The target is an integral membrane protein from the Terrabacteria group.

Target sequence: MSRGRMEAFSDGVLAIVITIMVLKLNAPKDLTLDAVKEVFPTFLAYILSFIYVGIYWANHHHLINMTDSVSGRLLWKNLHWIFWMSLIPMATEWMGLNPYKSLPALFYGIILFMCAVSYNIVQAEVIKI

Starting binder sequence: DKEELKEKVKEQKKRFAKLMKIAREIVKEYKEETGGDDEEDIIALAPYLFIIVLLLTQIQFLV

Here is the predicted structure of the unmutated complex.
Amino acid sequence: MSRGRMEAFSDGVLAIVITIMVLKLNAPKDLTLDAVKEVFPTFLAYILSFIYVGIYWANHHHLINMTDSVSGRLLWKNLHWIFWMSLIPMATEWMGLNPYKSLPALFYGIILFMCAVSYNIVQAEVIKI
Amino acid sequence: DKEELKEKVKEQKKRFAKLMKIAREIVKEYKEETGGDDEEDIIALAPYLFIIVLLLTQIQFLV
């Protein structure tokens, strides 16, 4: 698989992740302050996750441009990173539906941490090549 | 190029460690101020600080 195809696949998955998160947002049922307050935490969680995914999207572009070839090792490490990124929509929804509850926040933090760990593994493979 | 990436990765790890130290100090100060009576509040606070640390660590690569 070429570098361009791996990047295009990764970009496609990240775009789907963002789309899933947006699709899970609900508009307030009416214009009252109470209706807005019900959906606000999920909206804030979405914004946080969008920024995080966007940072990785930009950083991944630079990282992949440093290599001309895609080994099987790089491909599998990149796929591992995408796995953790793909869990962000579920984690975002759970945290947003349960604001100020520690378990959803901890799970979200673990998912983001594993995204960072897996991305560092991809970085290390690019450095070696 | 790759030497620049190596330096950025080293800086990222240092930044993560520094931010984690600050987060632990914030939790410690909260425990001392409350006398440790608010275990539930501490358990709730720590995940959000961890999330903030992770976000700030990744912003480094945008610059």
């Amino acid at each position: 698989m070429s570098r361009g195809r791996m990047e295009a696949f990764s970009d496609g998955v990240l775009a789907i992740v963002i789309t899933i998160m947006v699709l899970k947002l609900n508009a307030p049922k009416d214009l009252t302050l109470d209706a807005v307050k019900e959906v606000f935490p999920t909206f804030l969680a979405y914004i946080l996750s969008f920024i995080y995914v966007g940072i990785y999207w930009a950083n991944h572009h630079h990282l992949i441009n440093m290599t001309d070839s895609v080994s099987g090792r790089l491909l599998w490490k990149n796929l591992h990173w995408i796995f953790w990124m793909s869990l962000i929509p579920m984690a975002t929804e759970w945290m947003g539906l349960n604001p100020y509850k520690s378990l959803p926040a901890l799970f979200y933090g673990i998912i983001l941490f594993m995204c960072a760990v897996s991305y560092n593994i991809v970085q290390a493979e690019v450095i070696k090549i | 190029d790759k030497e620049e990436l190596k330096e950025k990765v080293k800086e990222q790890k240092k930044r993560f460690a520094k931010l984690m130290k600050i987060a632990r100090e914030i939790v410690k100060e909260y425990k001392e101020e409350t006398g440790g009576d608010d275990e539930e509040d501490i358990i709730a606070l720590a995940p959000y600080l961890f999330i903030i640390v992770l976000l700030l660590t990744q912003i480094q690569f945008l610059v």

All the structures and binding outcomes in this document are computed predictions, not experimental measurements.

Problem: Leu5 lies on the binder's first helix. How does the mutant p.Leu5Phe compare with the starting design, which serves as the running best here?

Solution: It is expected to be a weaker binder, so Leu5 stays. In the running best, Leu5 sits against the target's Leu63, Met66 and Ile127, all nonpolar. The model gives no dependable placement for Phe5, so its new contacts cannot be read. Phenylalanine is nonpolar too, so the trouble may be its larger, flat ring.

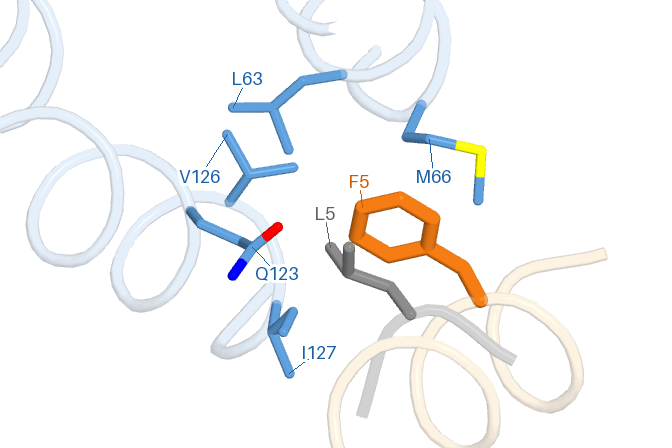
Close-up of p.Leu5Phe, with the old side chain in gray, the new one in orange and target residues, including Leu63, Met66 and Ile127, in blue. Throughout, dashed lines are the polar contacts of just the one model drawn; the description keeps to bonds found in a majority of the models.

Problem: At the same binder position, what does a charged side chain do, in p.Leu5Lys?

Solution: The modelled interaction gets weaker, and leucine is kept again. Lys5 also lacks a placement worth interpreting. What it replaces is clear, though: a greasy side chain touching the target's Leu63, Met66 and Ile127. A positive charge probably suits those nonpolar neighbors poorly.

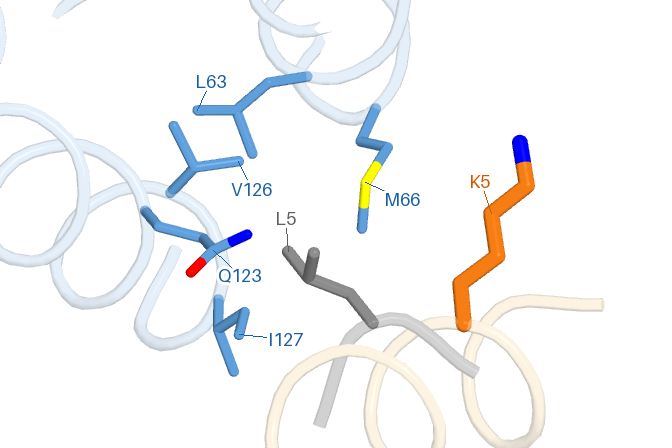
Close-up of p.Leu5Lys near target residues Leu63, Met66 and Ile127.

Problem: Pro47 is on the binder's second helix. What follows from p.Pro47Ala?

Solution: The mutant ranks far higher and becomes the running best. Ala47 touches the same target residues as Pro47 did, Ala105 and Leu106. The visible change is at the binder's Glu40, which now hydrogen-bonds to both the side chain and the backbone of the target's Ser102. Alanine generally suits a helix better than proline, which may let this part of the binder settle more favorably.

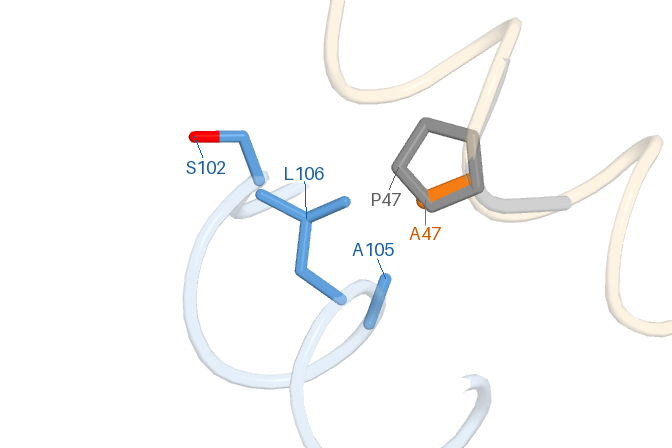
Close-up of p.Pro47Ala near target residues Ser102, Ala105 and Leu106.

Problem: Two swaps are made together, one on each binder helix: p.Lys2Arg/p.Tyr48Trp. Where does this mutant rank?

Solution: It ranks lower than the running best, and neither swap is kept. Lys2 hydrogen-bonds to the backbone of the target's Val126 and Ile129; Arg2 bonds to the backbone of Met66 and Val126 and only packs against Ile129. Tyr48 hydrogen-bonds to the backbone of the target's Tyr100 and rests on Tyr100 and Ala105. Trp48 moves to Leu48 and Met95, with a hydrogen bond to the backbone of Pro99. Contacts are both won and lost, so they don't explain the result, and the two swaps can't be separated.

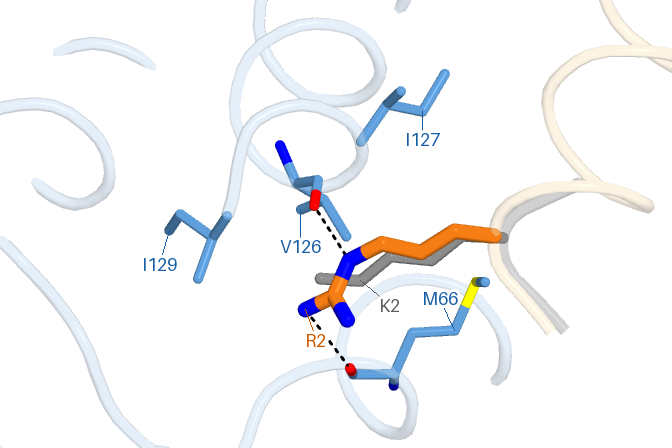
Close-up of p.Lys2Arg near target residues Met66, Val126, Ile127 and Ile129.

Problem: How does the binder fare when Tyr48, on the second helix, becomes arginine in p.Tyr48Arg?

Solution: The mutant comes out level in the prediction, and Tyr48 stays. Arg48 gives up the tyrosine's packing on the target's Tyr100 and Ala105, and its hydrogen bond goes to the backbone of Pro99 rather than Tyr100. Perhaps a long, polar side chain that keeps a hydrogen bond here makes up for the lost packing.

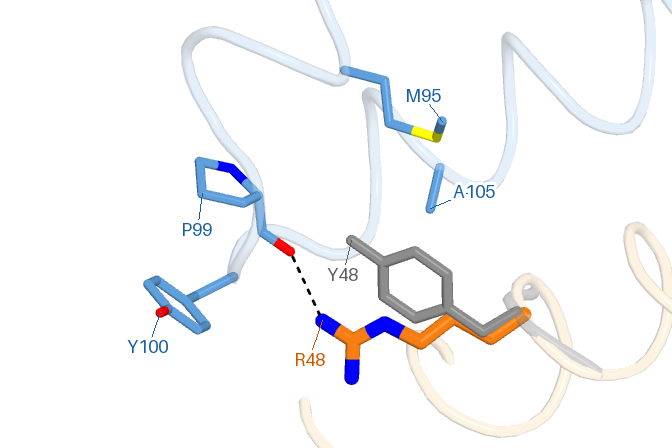
Close-up of p.Tyr48Arg near target residues Met95, Pro99, Tyr100 and Ala105.

Problem: Leu55 sits further along the second helix. Does its branching matter, as tested by p.Leu55Ile?

Solution: Predicted binding is essentially unchanged, and leucine is retained. Leu55 touches the target's Tyr52; Ile55 touches Tyr52 and also Leu48. The two side chains are similarly greasy and the same size, which probably accounts for the tie.

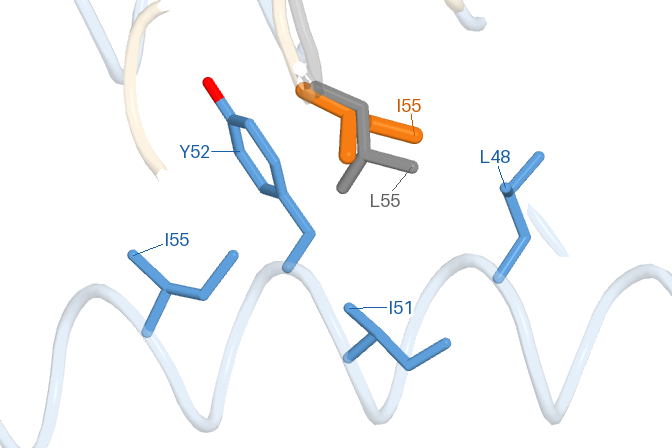
Close-up of p.Leu55Ile near target residues Leu48, Ile51, Tyr52 and Ile55.

Problem: Now the binder's Ala47 is enlarged while Leu55 is changed as well: p.Ala47Leu/p.Leu55Ile. What is the outcome?

Solution: Predicted binding is weaker, and the running best stands. Leu47 keeps Ala47's contacts with the target's Ala105 and Leu106 and adds Ser102, yet the binder's Glu40, Ile43 and Ala44 all lose their packing on Ser102. The bulkier side chain may be crowding its neighbors. Since p.Leu55Ile alone made no difference, suspicion falls on position 47, but the pair was tested together.

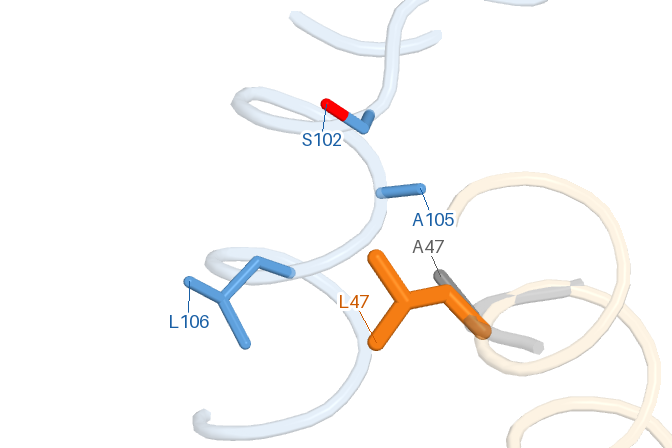
Close-up of p.Ala47Leu near target residues Ser102, Ala105 and Leu106.

Problem: A first-helix swap joins a second-helix one in p.Lys6Arg/p.Leu54Ala. How does the mutant rank?

Solution: It comes out behind in the prediction, so both original residues remain. Arg6 packs on the target's Ile127 just as Lys6 did. Leu54 had rested on Leu112 and Phe113, whereas Ala54 has only faint contact with Tyr52 and Leu112. The smaller side chain probably leaves a nonpolar patch poorly covered, though this pair alone can't prove which swap is at fault.

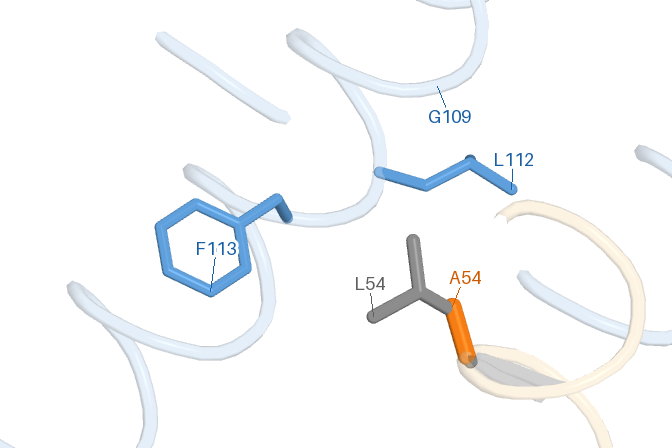
Close-up of p.Leu54Ala near target residues Gly109, Leu112 and Phe113.

Problem: What happens when two polar residues of the second helix change together, in p.Tyr48Ile/p.Gln58Ser?

Solution: The mutant is expected to be a weaker binder and is not adopted. Ile48 finds no lasting contact, losing the hydrogen bond to the backbone of the target's Tyr100 and the packing on Tyr100 and Ala105. Ser58 keeps Gln58's contact with Tyr56 but loses Tyr52. Isoleucine's side chain cannot hydrogen-bond, which may contribute, but the swaps' shares are unknown.

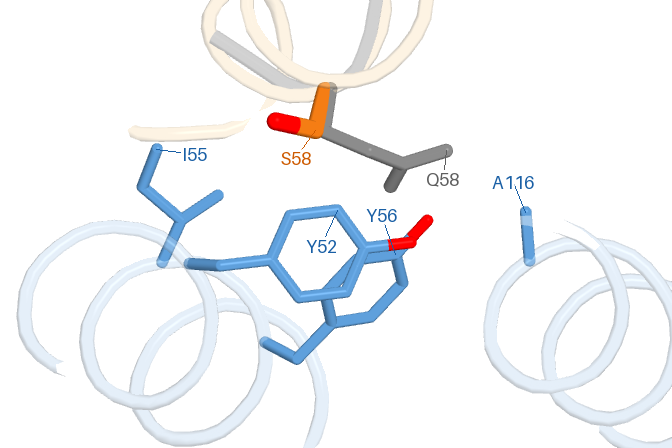
Close-up of p.Gln58Ser near target residues Tyr52, Ile55, Tyr56 and Ala116.

Problem: Ile52 is also on the second helix. What does p.Ile52Leu change?

Solution: Nothing of note in the ranking: the two designs tie in the prediction, and Ile52 is kept. Neither side chain holds a steady contact with the target, so a swap between two similar greasy residues probably has little to act on. Elsewhere, the binder's Gln58 gains a hydrogen bond to the target's Tyr56, while Tyr48 loses its packing on Tyr100.

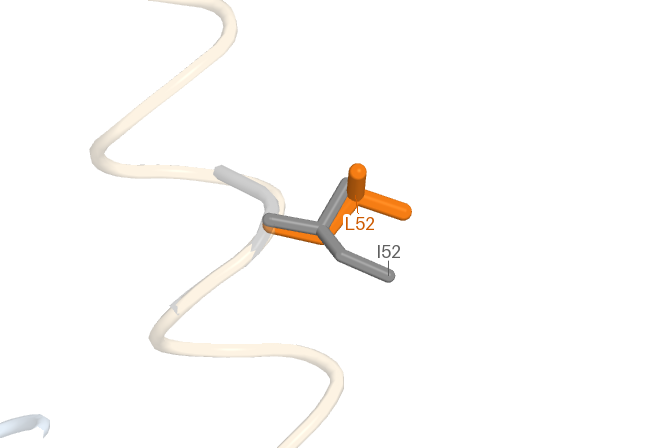
Close-up of p.Ile52Leu, with no target residue close enough to be drawn.

Problem: How does p.Leu54Ala behave on its own?

Solution: The modelled interaction gets weaker, so Leu54 stays. Ala54 still packs on the target's Leu112 but no longer reaches Phe113. This isolates the swap tested earlier beside p.Lys6Arg and shows that trimming position 54 is enough to lower the ranking. Lost nonpolar bulk is the likely reason.

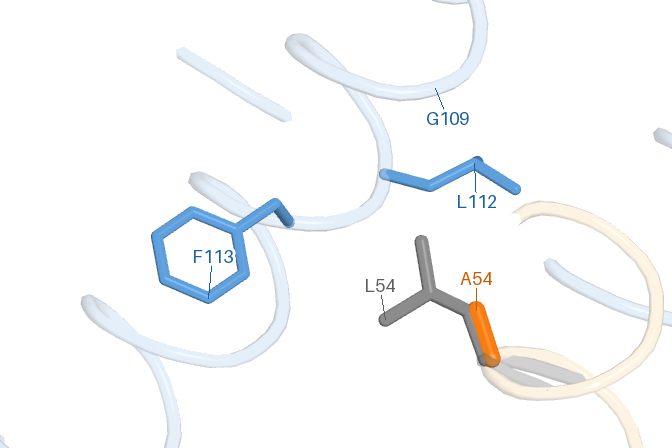
Close-up of p.Leu54Ala alone near target residues Gly109, Leu112 and Phe113.

Problem: Ala44 lies near the start of the second helix. What does a larger side chain do there, in p.Ala44Leu?

Solution: The mutant is expected to be a stronger binder and becomes the running best. Ala44 packed on the target's Ser102 alone; Leu44 covers Tyr100 as well. Nearby, the binder's Tyr48 moves its hydrogen bond from the backbone of Tyr100 to that of Pro99 and stops packing on Tyr100, and Gln58 gains a hydrogen bond to Tyr56. The added nonpolar surface against Tyr100 plausibly helps.

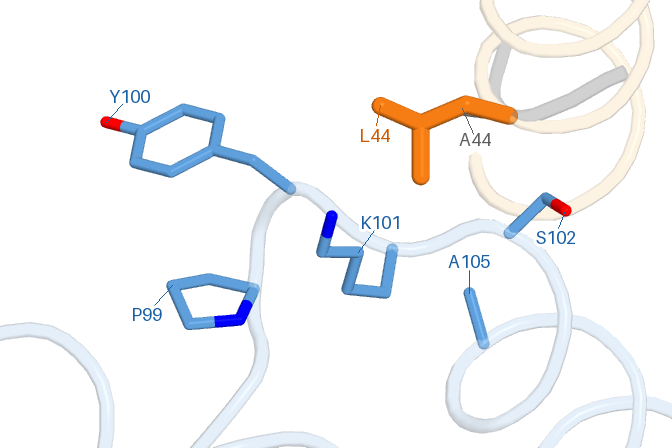
Close-up of p.Ala44Leu near target residues Pro99, Tyr100, Lys101, Ser102 and Ala105.

Problem: With Leu44 in place, how does p.Leu55Ile do?

Solution: It neither gains nor loses ground in the prediction, and Leu55 remains. Leucine touches the target's Leu48 and Tyr52, isoleucine only Leu48. As before, equal size and similar greasiness probably make the two interchangeable.

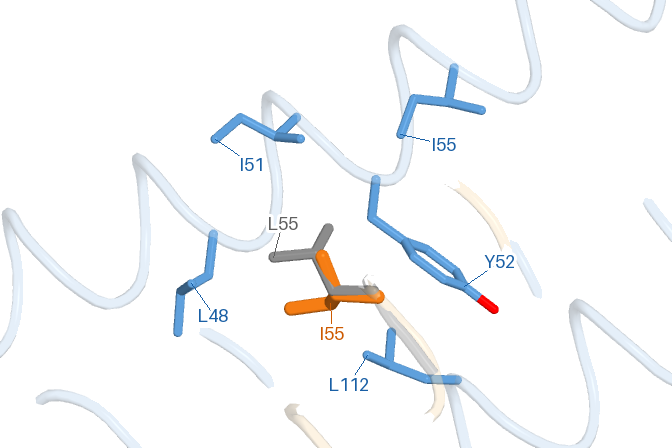
Close-up of p.Leu55Ile near target residues Leu48, Ile51, Tyr52, Ile55 and Leu112.

Problem: Two second-helix swaps arrive together in p.Glu40Met/p.Leu62Phe. Where does that leave the binder?

Solution: It ranks far lower, and both swaps are dropped. Glu40 had hydrogen bonds to the side chain and backbone of the target's Ser102; Met40 has only slight contact there. Phe62 keeps Leu62's packing on Ile55 and adds Ala58 and Asn59. Losing a polar partner for Ser102 is the likelier cause, but the pair doesn't isolate it.

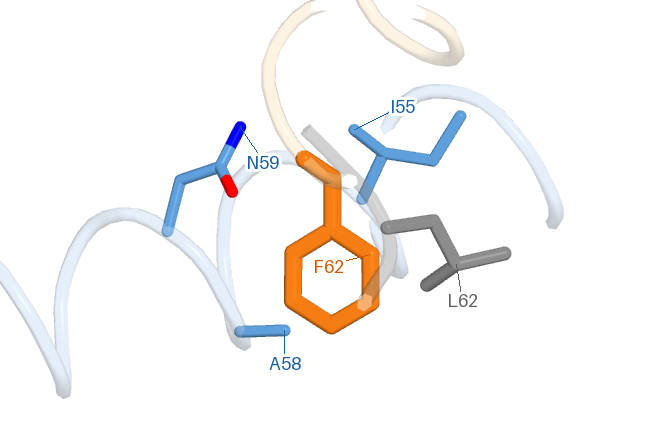
Close-up of p.Leu62Phe near target residues Ile55, Ala58 and Asn59.

Problem: How does p.Tyr48Arg rank now that the binder carries Leu44?

Solution: This time it comes out ahead in the prediction and becomes the running best. Tyr48 already hydrogen-bonded to the backbone of the target's Pro99, and Arg48 does the same while giving up packing on Ala105. The contacts don't explain the gain. The earlier tie came before Leu44 was present, so the surroundings may matter.

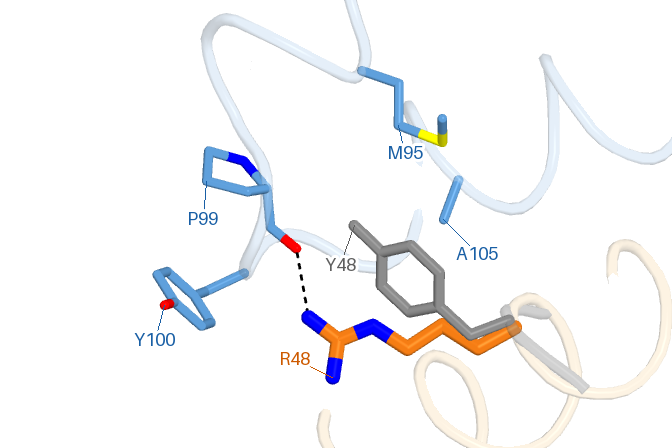
Close-up of p.Tyr48Arg near target residues Met95, Pro99, Tyr100 and Ala105.

Problem: Two swaps are combined near the binder's start, one in a loop and one on the first helix: p.Asp1Gly/p.Gln12Lys. What is the result?

Solution: Predicted binding is stronger, and both swaps are carried forward. Gly1 grazes the target's Met66 much as Asp1 did. Gln12 had only marginal contact with Asn120 and Gln123, whereas Lys12 hydrogen-bonds to Gln123. That new polar contact may explain the gain, though the swaps were not tried separately.

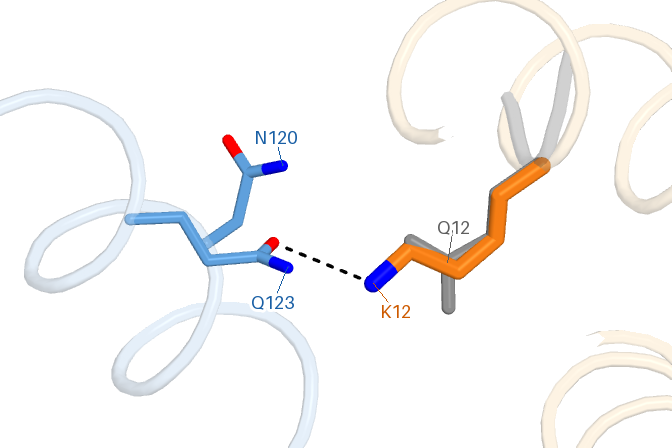
Close-up of p.Gln12Lys near target residues Asn120 and Gln123.

The overall best is this last mutant, which carries p.Asp1Gly, p.Gln12Lys, p.Ala44Leu, p.Pro47Ala and p.Tyr48Arg. It is predicted to bind far more strongly than the starting design.

Final binder sequence: GKEELKEKVKEKKKRFAKLMKIAREIVKEYKEETGGDDEEDIILLAARLFIIVLLLTQIQFLV

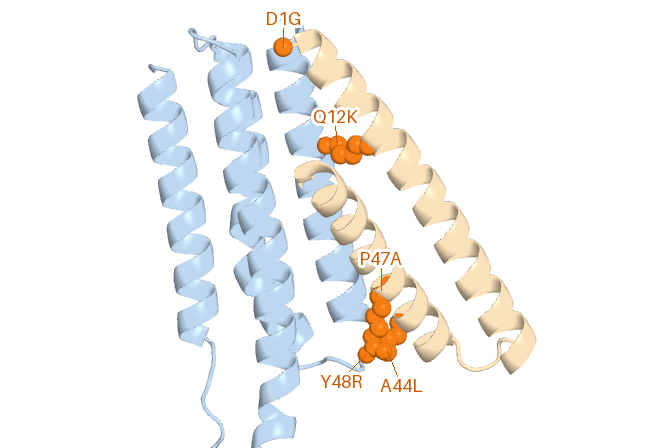
The whole final complex, with the target in pale blue, the binder in pale orange and the side chains that differ from the start as orange spheres.

The predictions favor a binder that meets this target's greasy helices with well-sized nonpolar side chains and places polar ones where they can hydrogen-bond. On the first helix, position 5 favors leucine against the target's Leu63, Met66 and Ile127; both a bulky ring and a charge rank lower. On the second helix, position 54 needs leucine's bulk against Leu112 and Phe113, position 44 gains from leucine beside Tyr100 and Ser102, and position 55 accepts leucine or isoleucine.

Position 47 favors small alanine over proline, and probably over leucine, which was tried only in a pair. Glutamate at position 40 appears valuable for its hydrogen bonds to Ser102, though its replacement was also paired. Position 48 favors arginine once Leu44 is present, bonded to the backbone of Pro99. Lysine at position 12 may help through Gln123, with the same doubt about its partner. What to avoid is charge in the greasy patch around position 5, trimming at position 54, and, more tentatively, extra bulk at position 47 or loss of the polar group at position 40.